# Fitting an antibody Fv to an archaeal iron-molybdenum cofactor biosynthesis domain

The binder covers a patch of two helices, neighbouring loops and a little β-strand, with exposed hydrophobic side chains on one side and mixed charges on the other. This surface belongs to an archaeal dinitrogenase iron-molybdenum cofactor biosynthesis domain-containing protein. Nothing here is measured; every structure and outcome is a prediction.

Target sequence: MTGDKGRVAISATGASIEGEMDHHFGRCRCFAIAEGEHMLTIENTARDASEGAGVKAAQLMIDNRVDVVITGSLGPKASQVLEEAGIRSFVGISGKVADVLERYRKGRLEASSGDSRDRDVQRKDRDDSLRTH

Starting Fv: VH: EVQLVESGGGLVQPGGSLRLSCAASGFTLSDYFMHWVRQAPGKGLEWLGEIRASFGRTDYADSVKGRFTISADTSKNTAYLQMNSLRAEDTAVYYCARPDPGQPPGVLAYWGQGTLVTVSS VL: DIQMTQSPSSLSASVGDRVTITCRASQDIVISLAWYQQKPGKAPKLLIYSADTLQSGVPSRFSGSGSGTDFTLTISSLQPEDFATYYCQQWFKRPLTFGQGTKVEIK

This is the structural model for those sequences.
Amino acid sequence: MTGDKGRVAISATGASIEGEMDHHFGRCRCFAIAEGEHMLTIENTARDASEGAGVKAAQLMIDNRVDVVITGSLGPKASQVLEEAGIRSFVGISGKVADVLERYRKGRLEASSGDSRDRDVQRKDRDDSLRTH
Amino acid sequence: EVQLVESGGGLVQPGGSLRLSCAASGFTLSDYFMHWVRQAPGKGLEWLGEIRASFGRTDYADSVKGRFTISADTSKNTAYLQMNSLRAEDTAVYYCARPDPGQPPGVLAYWGQGTLVTVSS
Amino acid sequence: DIQMTQSPSSLSASVGDRVTITCRASQDIVISLAWYQQKPGKAPKLLIYSADTLQSGVPSRFSGSGSGTDFTLTISSLQPEDFATYYCQQWFKRPLTFGQGTKVEIK
């Protein structure tokens, strides 16, 4: 399973791992970042951006050397940035941060848990103007 | 006071091995991604790899993968670069570096003075 | 791997000149770009990170701009201590990669 030595970011409503995930990647309140037994919470400084919150949040993941993102919803531009940076994402996930992290570590996380990019592939084919293939 | 001091450079024959040290003081090395970067005489900068010592996480450039190993000894607050199967093109000044607190781990804010490795018969 | 290409490779300028150096990434790196200055026999010195953020202690005549694939380092009024080689570097993904360098020489 990937991520046993990686940094995992979960969009969160607060600092407590017993709290709930926040649904929107770009506009979430904060990110809970796990690395081994260590947890830290970072404020989502992209949350109040007038535009491009998803891309700015993706940059925040890059700036924190995140390997995996777990969130409820992820915009197409943010998804593209994460993918290009080599950051794997799990979308459509909800629940308590602690429970979601445990499911990820046990390999039980579903939704977009595979390396499949069905959602992104359809989107990516029509969004190639951002990448100038 | 924050310091990074590389050591262990010298003259080595092709095919030989050498271990470089990056001794850290004024901060806890295992709290940072520590990087190795080299510069061949008259040439540009080449990133070699990194380590996150508290988790044993490493990444390497393709040019050195399989020949070089990055490790750390947290009790000595020191990172290491083990270089095997050395070639003439490995001749360079070798630096270690780290970000400042709060900066992205890929930003190289603090650098040691470097140590010279010469690979020559 | 992300290739970083600097332009020009070298330039000659006089004290007081405005100097512009460009860096192009082979893919979109958003703002994951830093600039370094290096003088002979010395380690590189960080000037700018995240495309436009000035490192503490760096004079305000240095500025950075750009996002995506095209980035610029500007020295608004070149000083004698600014004759050096300048490198861009990305951290968007591993491996970290540098541009080939731009040597700024006195005219």
């Amino acid at each position: 399973m990937t991520g046993d030595k990686g940094r995992v970011a979960i969009s969160a409503t607060g600092a407590s791992i017993e709290g709930e995930m926040d649904h929107h990647f770009g506009r979430c309140r904060c990110f809970a970042i796990a690395e081994g037994e260590h947890m830290l919470t970072i404020e989502n400084t992209a949350r109040d951006a007038s535009e491009g919150a998803g891309v700015k949040a993706a940059q925040l993941m890059i700036d924190n050397r995140v390997d995996v993102v777990i969130t409820g919803s992820l915009g197409p531009k943010a998804s593209q940035v994460l993918e290009e940076a080599g950051i794997r994402s799990f979308v459509g996930i909800s629940g308590k941060v602690a429970d979601v992290l445990e499911r990820y570590r046990k390999g039980r996380l579903e939704a977009s848990s595979g390396d499949s990019r069905d959602r992104d592939v359809q989107r990516k084919d029509r969004d190639d103007s951002l990448r100038t293939h | 006071e924050v310091q990074l001091v590389e050591s262990g450079g010298g003259l080595v024959q092709p095919g030989g091995s050498l271990r470089l040290s990056c001794a850290a003081s004024g901060f806890t090395l295992s709290d940072y991604f520590m990087h190795w970067v080299r510069q061949a005489p008259g040439k540009g900068l080449e990133w070699l790899g990194e380590i996150r010592a508290s988790f044993g996480r490493t990444d390497y450039a393709d040019s050195v993968k399989g020949r070089f190993t990055i490790s750390a000894d947290t009790s000595k607050n020191t990172a290491y670069l083990q270089m095997n199967s050395l070639r003439a093109e490995d001749t360079a000044v070798y630096y270690c570096a780290r970000p400042d607190p709060g900066q992205p781990p890929g930003v190289l804010a603090y650098w040691g003075q470097g140590t010279l490795v010469t690979v020559s018969s | 791997d992300i290739q970083m290409t600097q332009s020009p490779s070298s330039l000659s300028a006089s004290v007081g000149d405005r100097v512009t150096i460009t860096c192009r990434a082979s893919q979109d790196i958003v703002i994951s770009l830093a600039w370094y200055q290096q003088k002979p026999g010395k380690a590189p010195k960080l000037l700018i990170y995240s495309a436009d953020t000035l490192q503490s202690g760096v004079p305000s005549r240095f500025s950075g701009s750009g996002s995506g694939t095209d980035f610029t380092l500007t020295i608004s009024s070149l000083q004698p201590e600014d004759f050096a080689t300048y490198y861009c570097q990305q951290w968007f993904k591993r491996p970290l990669t540098f541009g080939q360098g731009t040597k700024v020489e006195i005219k």

H: and L: mark the binder's heavy and light chains, and target residues have no prefix. Numbering is sequential along each chain rather than by an antibody scheme.

In the starting model, the light chain lies across the helices at Q59, I62, D63, V81, E84 and A85. The heavy chain takes the charged side, with salt bridges from H:E50 and H:D59 to R65, from H:R52 to E35, and from H:R57 to D67. Each mutant is built from and compared with the parent, meaning the best design so far.

## 1. Positions H:56 and H:104

The replacements are G to Y at position H:56 in CDR-H2 and P to R at position H:104 in CDR-H3. The glycine only grazes K5, while the proline rests on D63.

This mutant underperforms badly in silico and is dropped. The model cannot place it reliably on the target. Glycine and proline both shape loops, so either loss could be responsible.

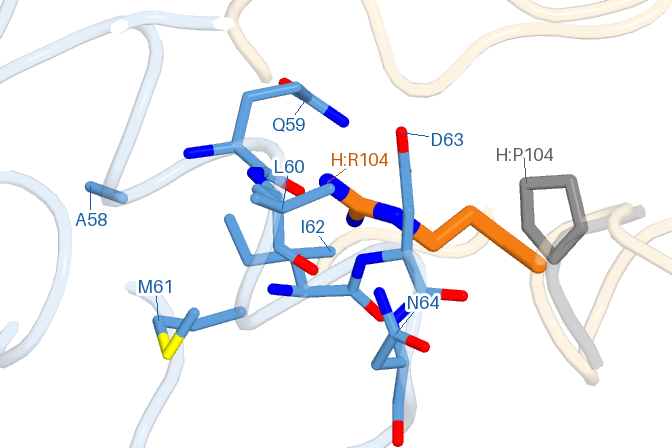
P to R at position H:104 near Q59, D63 and N64, with the old side chain gray, the new one orange and target residues blue. Dashes in these pictures mark polar contacts in a single prediction; the text counts only contacts that most of the models share.

## 2. Position H:56

Here G to R at position H:56 is made alone, at the glycine that skims K5.

Affinity is expected to fall sharply, so the parent stays. No dependable binding geometry emerges. Arginine could repel K5, but since the tyrosine mutant also suffers, a simpler inference is that this turn needs glycine's small size or backbone freedom.

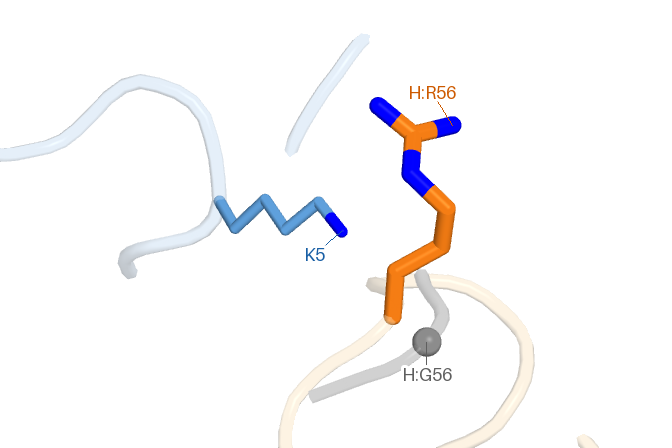
G to R at position H:56, beside K5.

## 3. Position L:31

In CDR-L1, I to N at position L:31 replaces a residue that lies against Q59 and hydrogen-bonds to it through the backbone.

By the model, the mutant is far less likely to bind, and it is discarded. Its placement is uncertain. Asparagine could still offer the backbone bond, which suggests that isoleucine's nonpolar bulk matters.

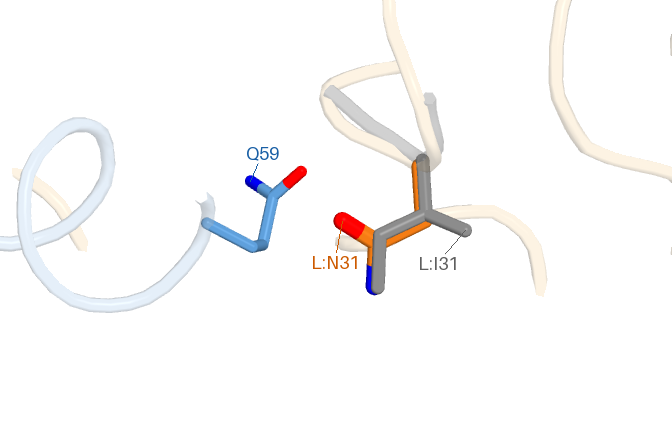
I to N at position L:31, beside Q59.

## 4. Positions L:31 and L:94

This mutant pairs I to V at position L:31 with R to Q at position L:94 in CDR-L3. The isoleucine contacts Q59, and the arginine lies against R65 despite their shared charge.

A much weaker binder is expected, and neither replacement is kept. No convincing complex forms in the model. Any relief of charge repulsion is apparently outweighed, perhaps by lost packing at either site.

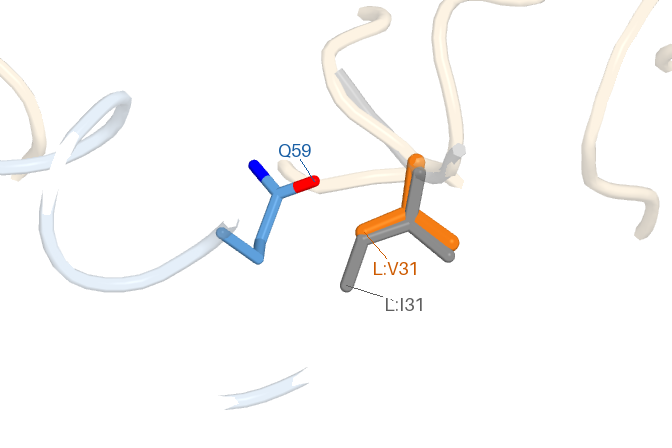
I to V at position L:31, next to Q59.

## 5. Positions L:28 and L:32

CDR-L1 takes D to I at position L:28 and S to A at position L:32. The aspartate has no persistent target contact, whereas the serine hydrogen-bonds to Q59.

The pair is expected to reduce affinity greatly, leaving the parent in place. The new contacts cannot be read with confidence. Losing the serine hydroxyl is a plausible cause, though the isoleucine may also disturb the loop.

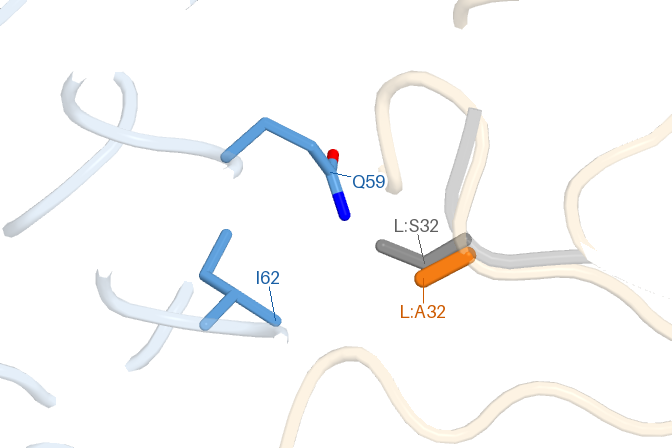
S to A at position L:32, with Q59 and I62.

## 6. Positions H:104, L:32 and L:94

The replacements are P to R at position H:104, S to K at position L:32 and R to K at position L:94. The old residues touch D63, Q59 and R65, respectively.

In silico, the combination underperforms by a wide margin and is set aside. It has no well-defined docking. Lysine may be too long for the serine's place, but any of these replacements could do the damage.

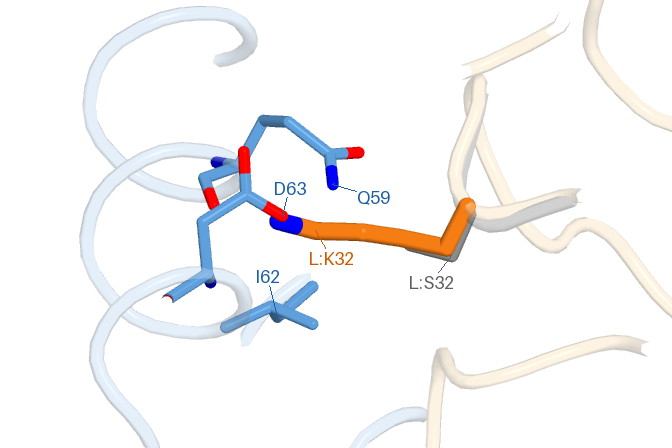
S to K at position L:32, near Q59, I62 and D63.

## 7. Positions H:33 and H:108

F to W at position H:33 in CDR-H1 comes with L to F at position H:108 in CDR-H3. The phenylalanine sits against R65, and the leucine makes no lasting contact with the target.

This mutant outperforms in silico and becomes the parent. H:W33 keeps the R65 contact, while H:F108 stays off the target. The broader indole may cover the arginine better, or H:F108 may brace its loop; their contributions cannot be separated.

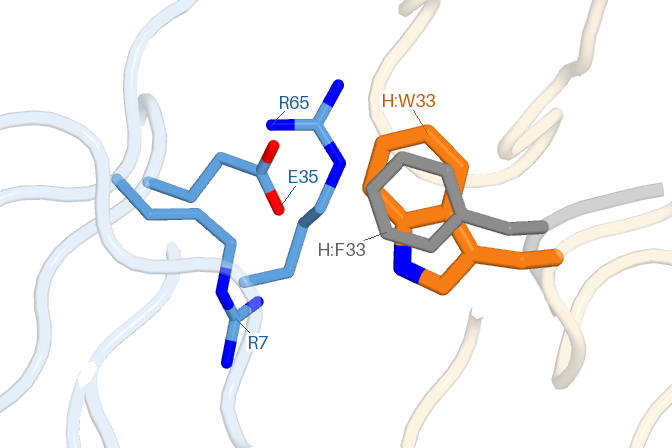
F to W at position H:33, with R7, E35 and R65.

## 8. Position H:32

Y to F at position H:32 removes a hydroxyl from a CDR-H1 residue that does not consistently reach the target.

Predicted affinity is about unchanged, and the parent keeps its tyrosine. The phenylalanine does not engage the target either. Elsewhere, H:F55 loses its contact with H38, suggesting that neither this contact nor the hydroxyl matters much.

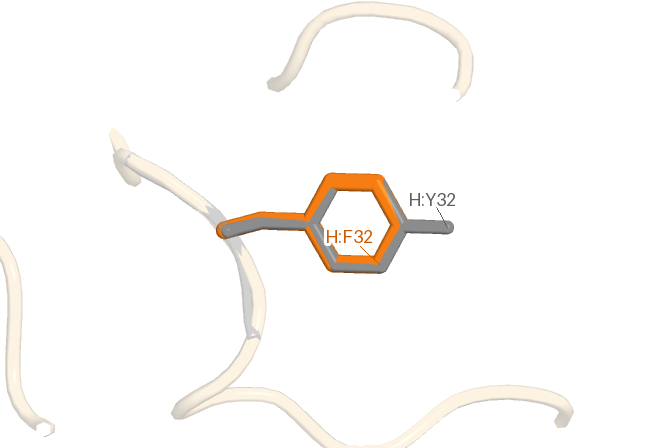
Y to F at position H:32, with no target residue near enough to draw.

## 9. Positions H:55, H:100 and L:53

This mutant combines F to V at position H:55, D to E at position H:100 and T to N at position L:53. The CDR-H2 phenylalanine leans on E35 and H38 of the target. The others, in CDR-H3 and CDR-L2, have no stable target contacts.

Together they are expected to enhance affinity, and all pass into the new parent. H:V55 touches E35 but not H38, while H:E100 and L:N53 remain out of contact. A smaller side chain may suit this polar edge, but the contacts do not explain the gain.

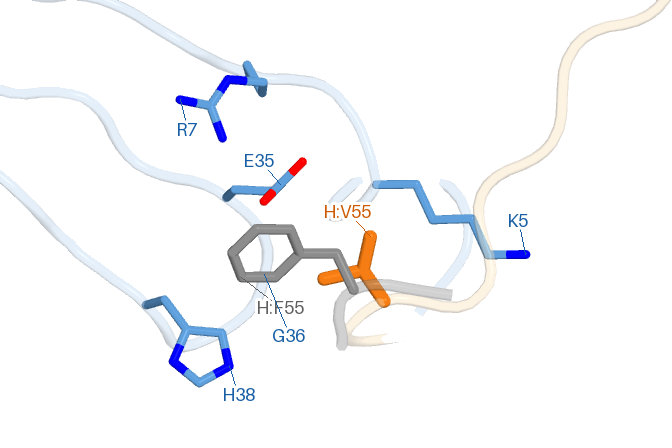
F to V at position H:55, near target residues E35, G36 and H38.

## 10. Positions H:104 and H:105

Adjacent CDR-H3 prolines change together: P to F at position H:104 and P to L at position H:105. They lie against D63 and R65, respectively.

The model rates this mutant far less likely to bind, so the parent stands. No trustworthy arrangement on the target is found. The loop may lose its shape or become too bulky, and this mutant alone cannot say at which position.

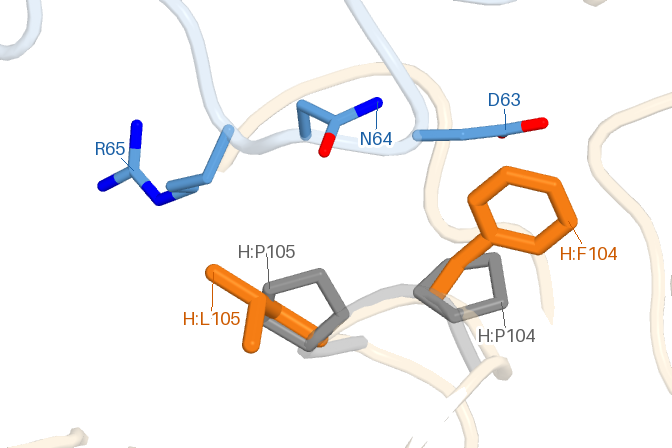
P to F at position H:104 and P to L at position H:105, with D63, N64 and R65.

## 11. Position L:93

K to R at position L:93 preserves the charge of a CDR-L3 residue that rests on A85.

The result is expected to be a far weaker binder and is not carried forward. Yet L:R93 still touches A85 and adds a hydrogen bond to the backbone of E84. These contacts do not account for the loss, and they show that an extra hydrogen bond need not improve a design.

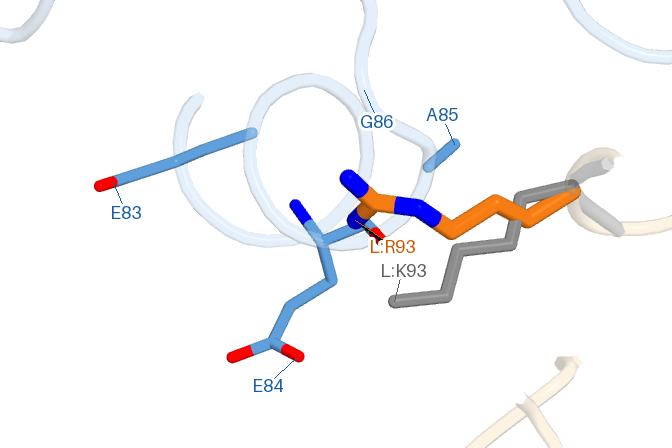
K to R at position L:93, near E84 and A85.

## 12. Position L:94

R to K at position L:94 is now made alone, replacing the arginine that lies alongside R65.

This replacement is expected to reduce affinity severely, so arginine stays. The model no longer settles on a binding mode. The glutamine mutant also fares poorly, so the flat guanidinium group may be what counts: arginines can stack when nearby acids offset their charge, as H:E50 and H:D59 might here.

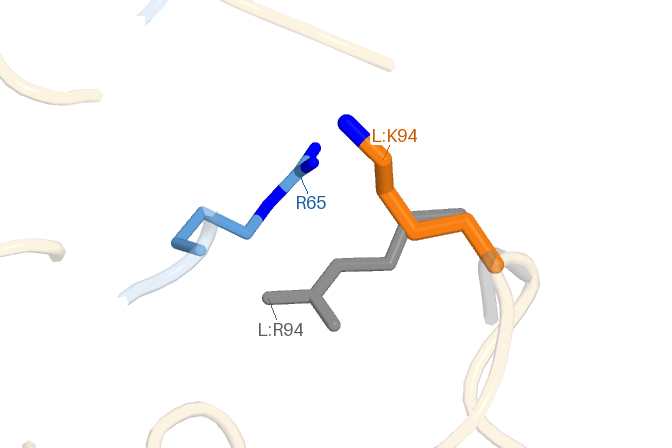
R to K at position L:94, beside R65.

## 13. Positions H:50 and L:92

E to R at position H:50 is paired with F to E at position L:92. The CDR-H2 glutamate forms a salt bridge with R65, and the CDR-L3 phenylalanine nestles among I62, V81, E84 and A85.

The mutant underperforms heavily in silico and is rejected. Its position on the target is unresolved. Either replacement could explain this, since one points a positive charge at R65 and the other puts an acid on a largely nonpolar patch beside E84.

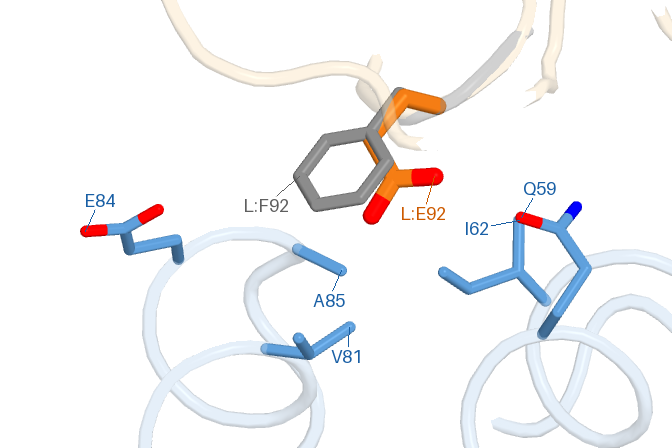
F to E at position L:92, among I62, V81, E84 and A85.

## 14. Position L:93

K to M at position L:93 swaps the lysine on A85 for an uncharged side chain of similar shape.

Binding becomes much less likely, by the model, and lysine is retained. There is no reliable complex to inspect. Because arginine also does poorly, the site may need both lysine's charge and its slim shape.

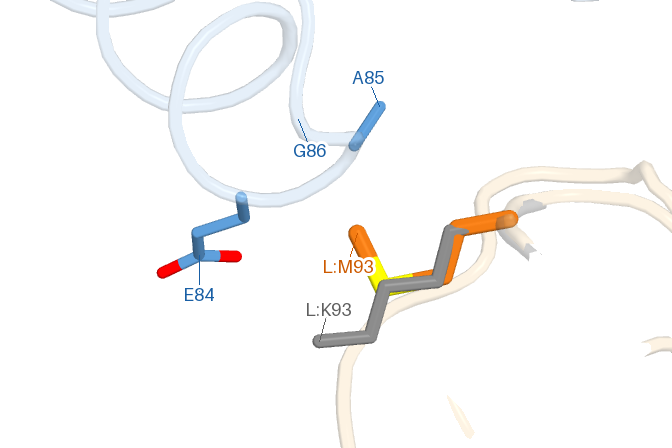
K to M at position L:93, with E84, A85 and G86.

## 15. Positions H:50, H:52 and H:104

The replacements are E to T at position H:50, R to K at position H:52 and P to L at position H:104. H:E50 pairs with R65, H:R52 lies against E35 in a salt bridge close to R7, and H:P104 meets D63.

A large drop in affinity is predicted, and the parent is unchanged. The docking is too uncertain to interpret. Threonine cannot keep the R65 salt bridge, which is one likely cost, but the other replacements may contribute.

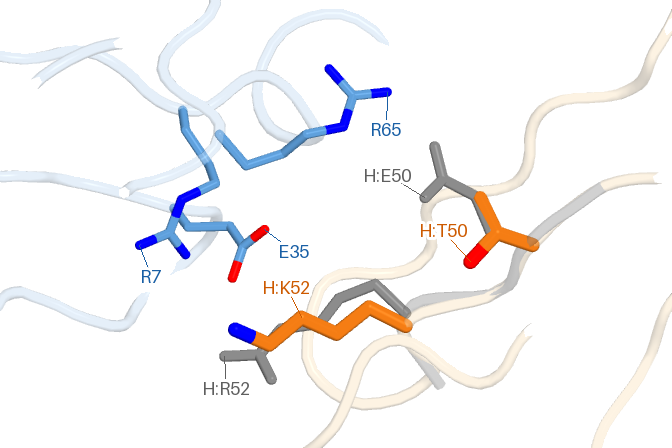
R to K at position H:52 and E to T at position H:50, with R7, E35 and R65.

## 16. Position H:105

P to L at position H:105 is made alone, changing the proline that touches R65.

This mutant is expected to be a stronger binder and takes over as parent. H:L105 fits against N64 and R65 and forms a backbone-to-backbone hydrogen bond with D63, while H:W33 gains contact with R7. Unlike proline, leucine has a backbone NH to donate, which probably allows the new bond. The comparison also points to the phenylalanine at H:104 as the problem in mutant 10.

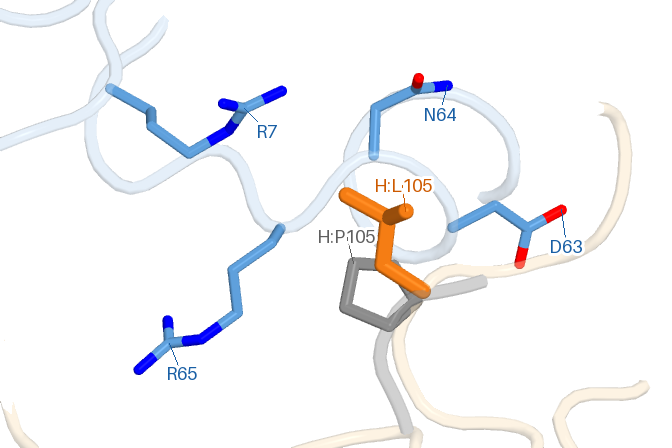
P to L at position H:105, with R7, D63, N64 and R65.

## 17. Positions H:54, H:104 and L:30

This mutant carries S to Q at position H:54, P to A at position H:104 and V to E at position L:30. The CDR-H2 serine just brushes E35, the proline sits on D63, and the CDR-L1 valine meets V81.

It greatly underperforms the parent in silico and is dropped. The model finds no clear way to seat it. A charge against V81 or a loosened CDR-H3 could be the cause, and an effect of the glutamine cannot be excluded.

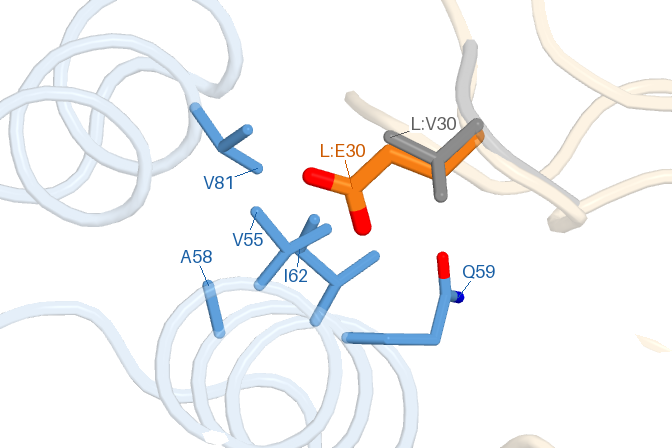
V to E at position L:30, near V55, I62 and V81.

## What the predictions favor on this target

The best design is mutant 16, which has a confidently modelled interface and far outperforms the starting Fv in silico. It carries H:W33, H:V55, H:E100, H:L105, H:F108 and L:N53.

Final Fv: VH: EVQLVESGGGLVQPGGSLRLSCAASGFTLSDYWMHWVRQAPGKGLEWLGEIRASVGRTDYADSVKGRFTISADTSKNTAYLQMNSLRAEDTAVYYCARPEPGQPLGVFAYWGQGTLVTVSS VL: DIQMTQSPSSLSASVGDRVTITCRASQDIVISLAWYQQKPGKAPKLLIYSADNLQSGVPSRFSGSGSGTDFTLTISSLQPEDFATYYCQQWFKRPLTFGQGTKVEIK

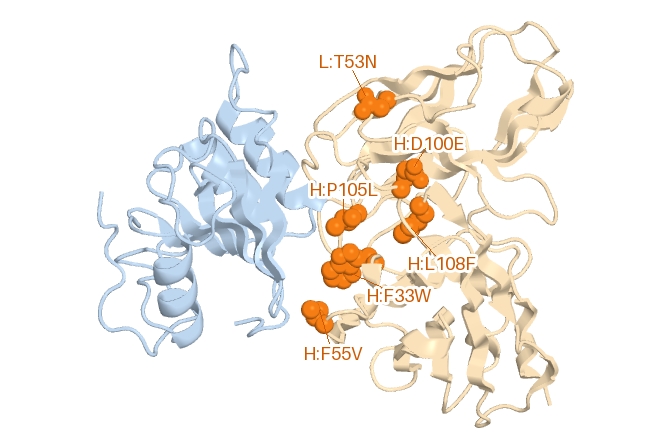
The whole final complex, with the target pale blue, the binder pale orange and side chains that differ from the start as orange spheres.

The predictions favor a binder that surrounds R65, using acids at H:50 and H:59, a broad aromatic at H:33 and arginine at L:94. Arginines at H:52 and H:57 pair with the flanking E35 and D67. In CDR-H3, they favor leucine at H:105, whose backbone reaches D63, next to proline at H:104. Every mutant lacking that proline does much worse, although each also carries other replacements.

Along the helices, the favored pattern is nonpolar side chains at L:30 and L:92 over V81 and its neighbours, isoleucine at L:31 and serine at L:32 against Q59, tryptophan at L:91 bonding to D63, and lysine at L:93 on A85. Support for L:30, L:32 and L:92 comes from contacts and combined replacements, and for L:91, H:57 and H:59 from contacts alone.

The predictions argue against large side chains at H:56, charges facing the V81 patch and loss of the acid at H:50. They also disfavor swapping lysine and arginine at L:93 or L:94, however conservative that looks. There is more room for change at the rim, as at H:55, and at several positions that do not touch the target.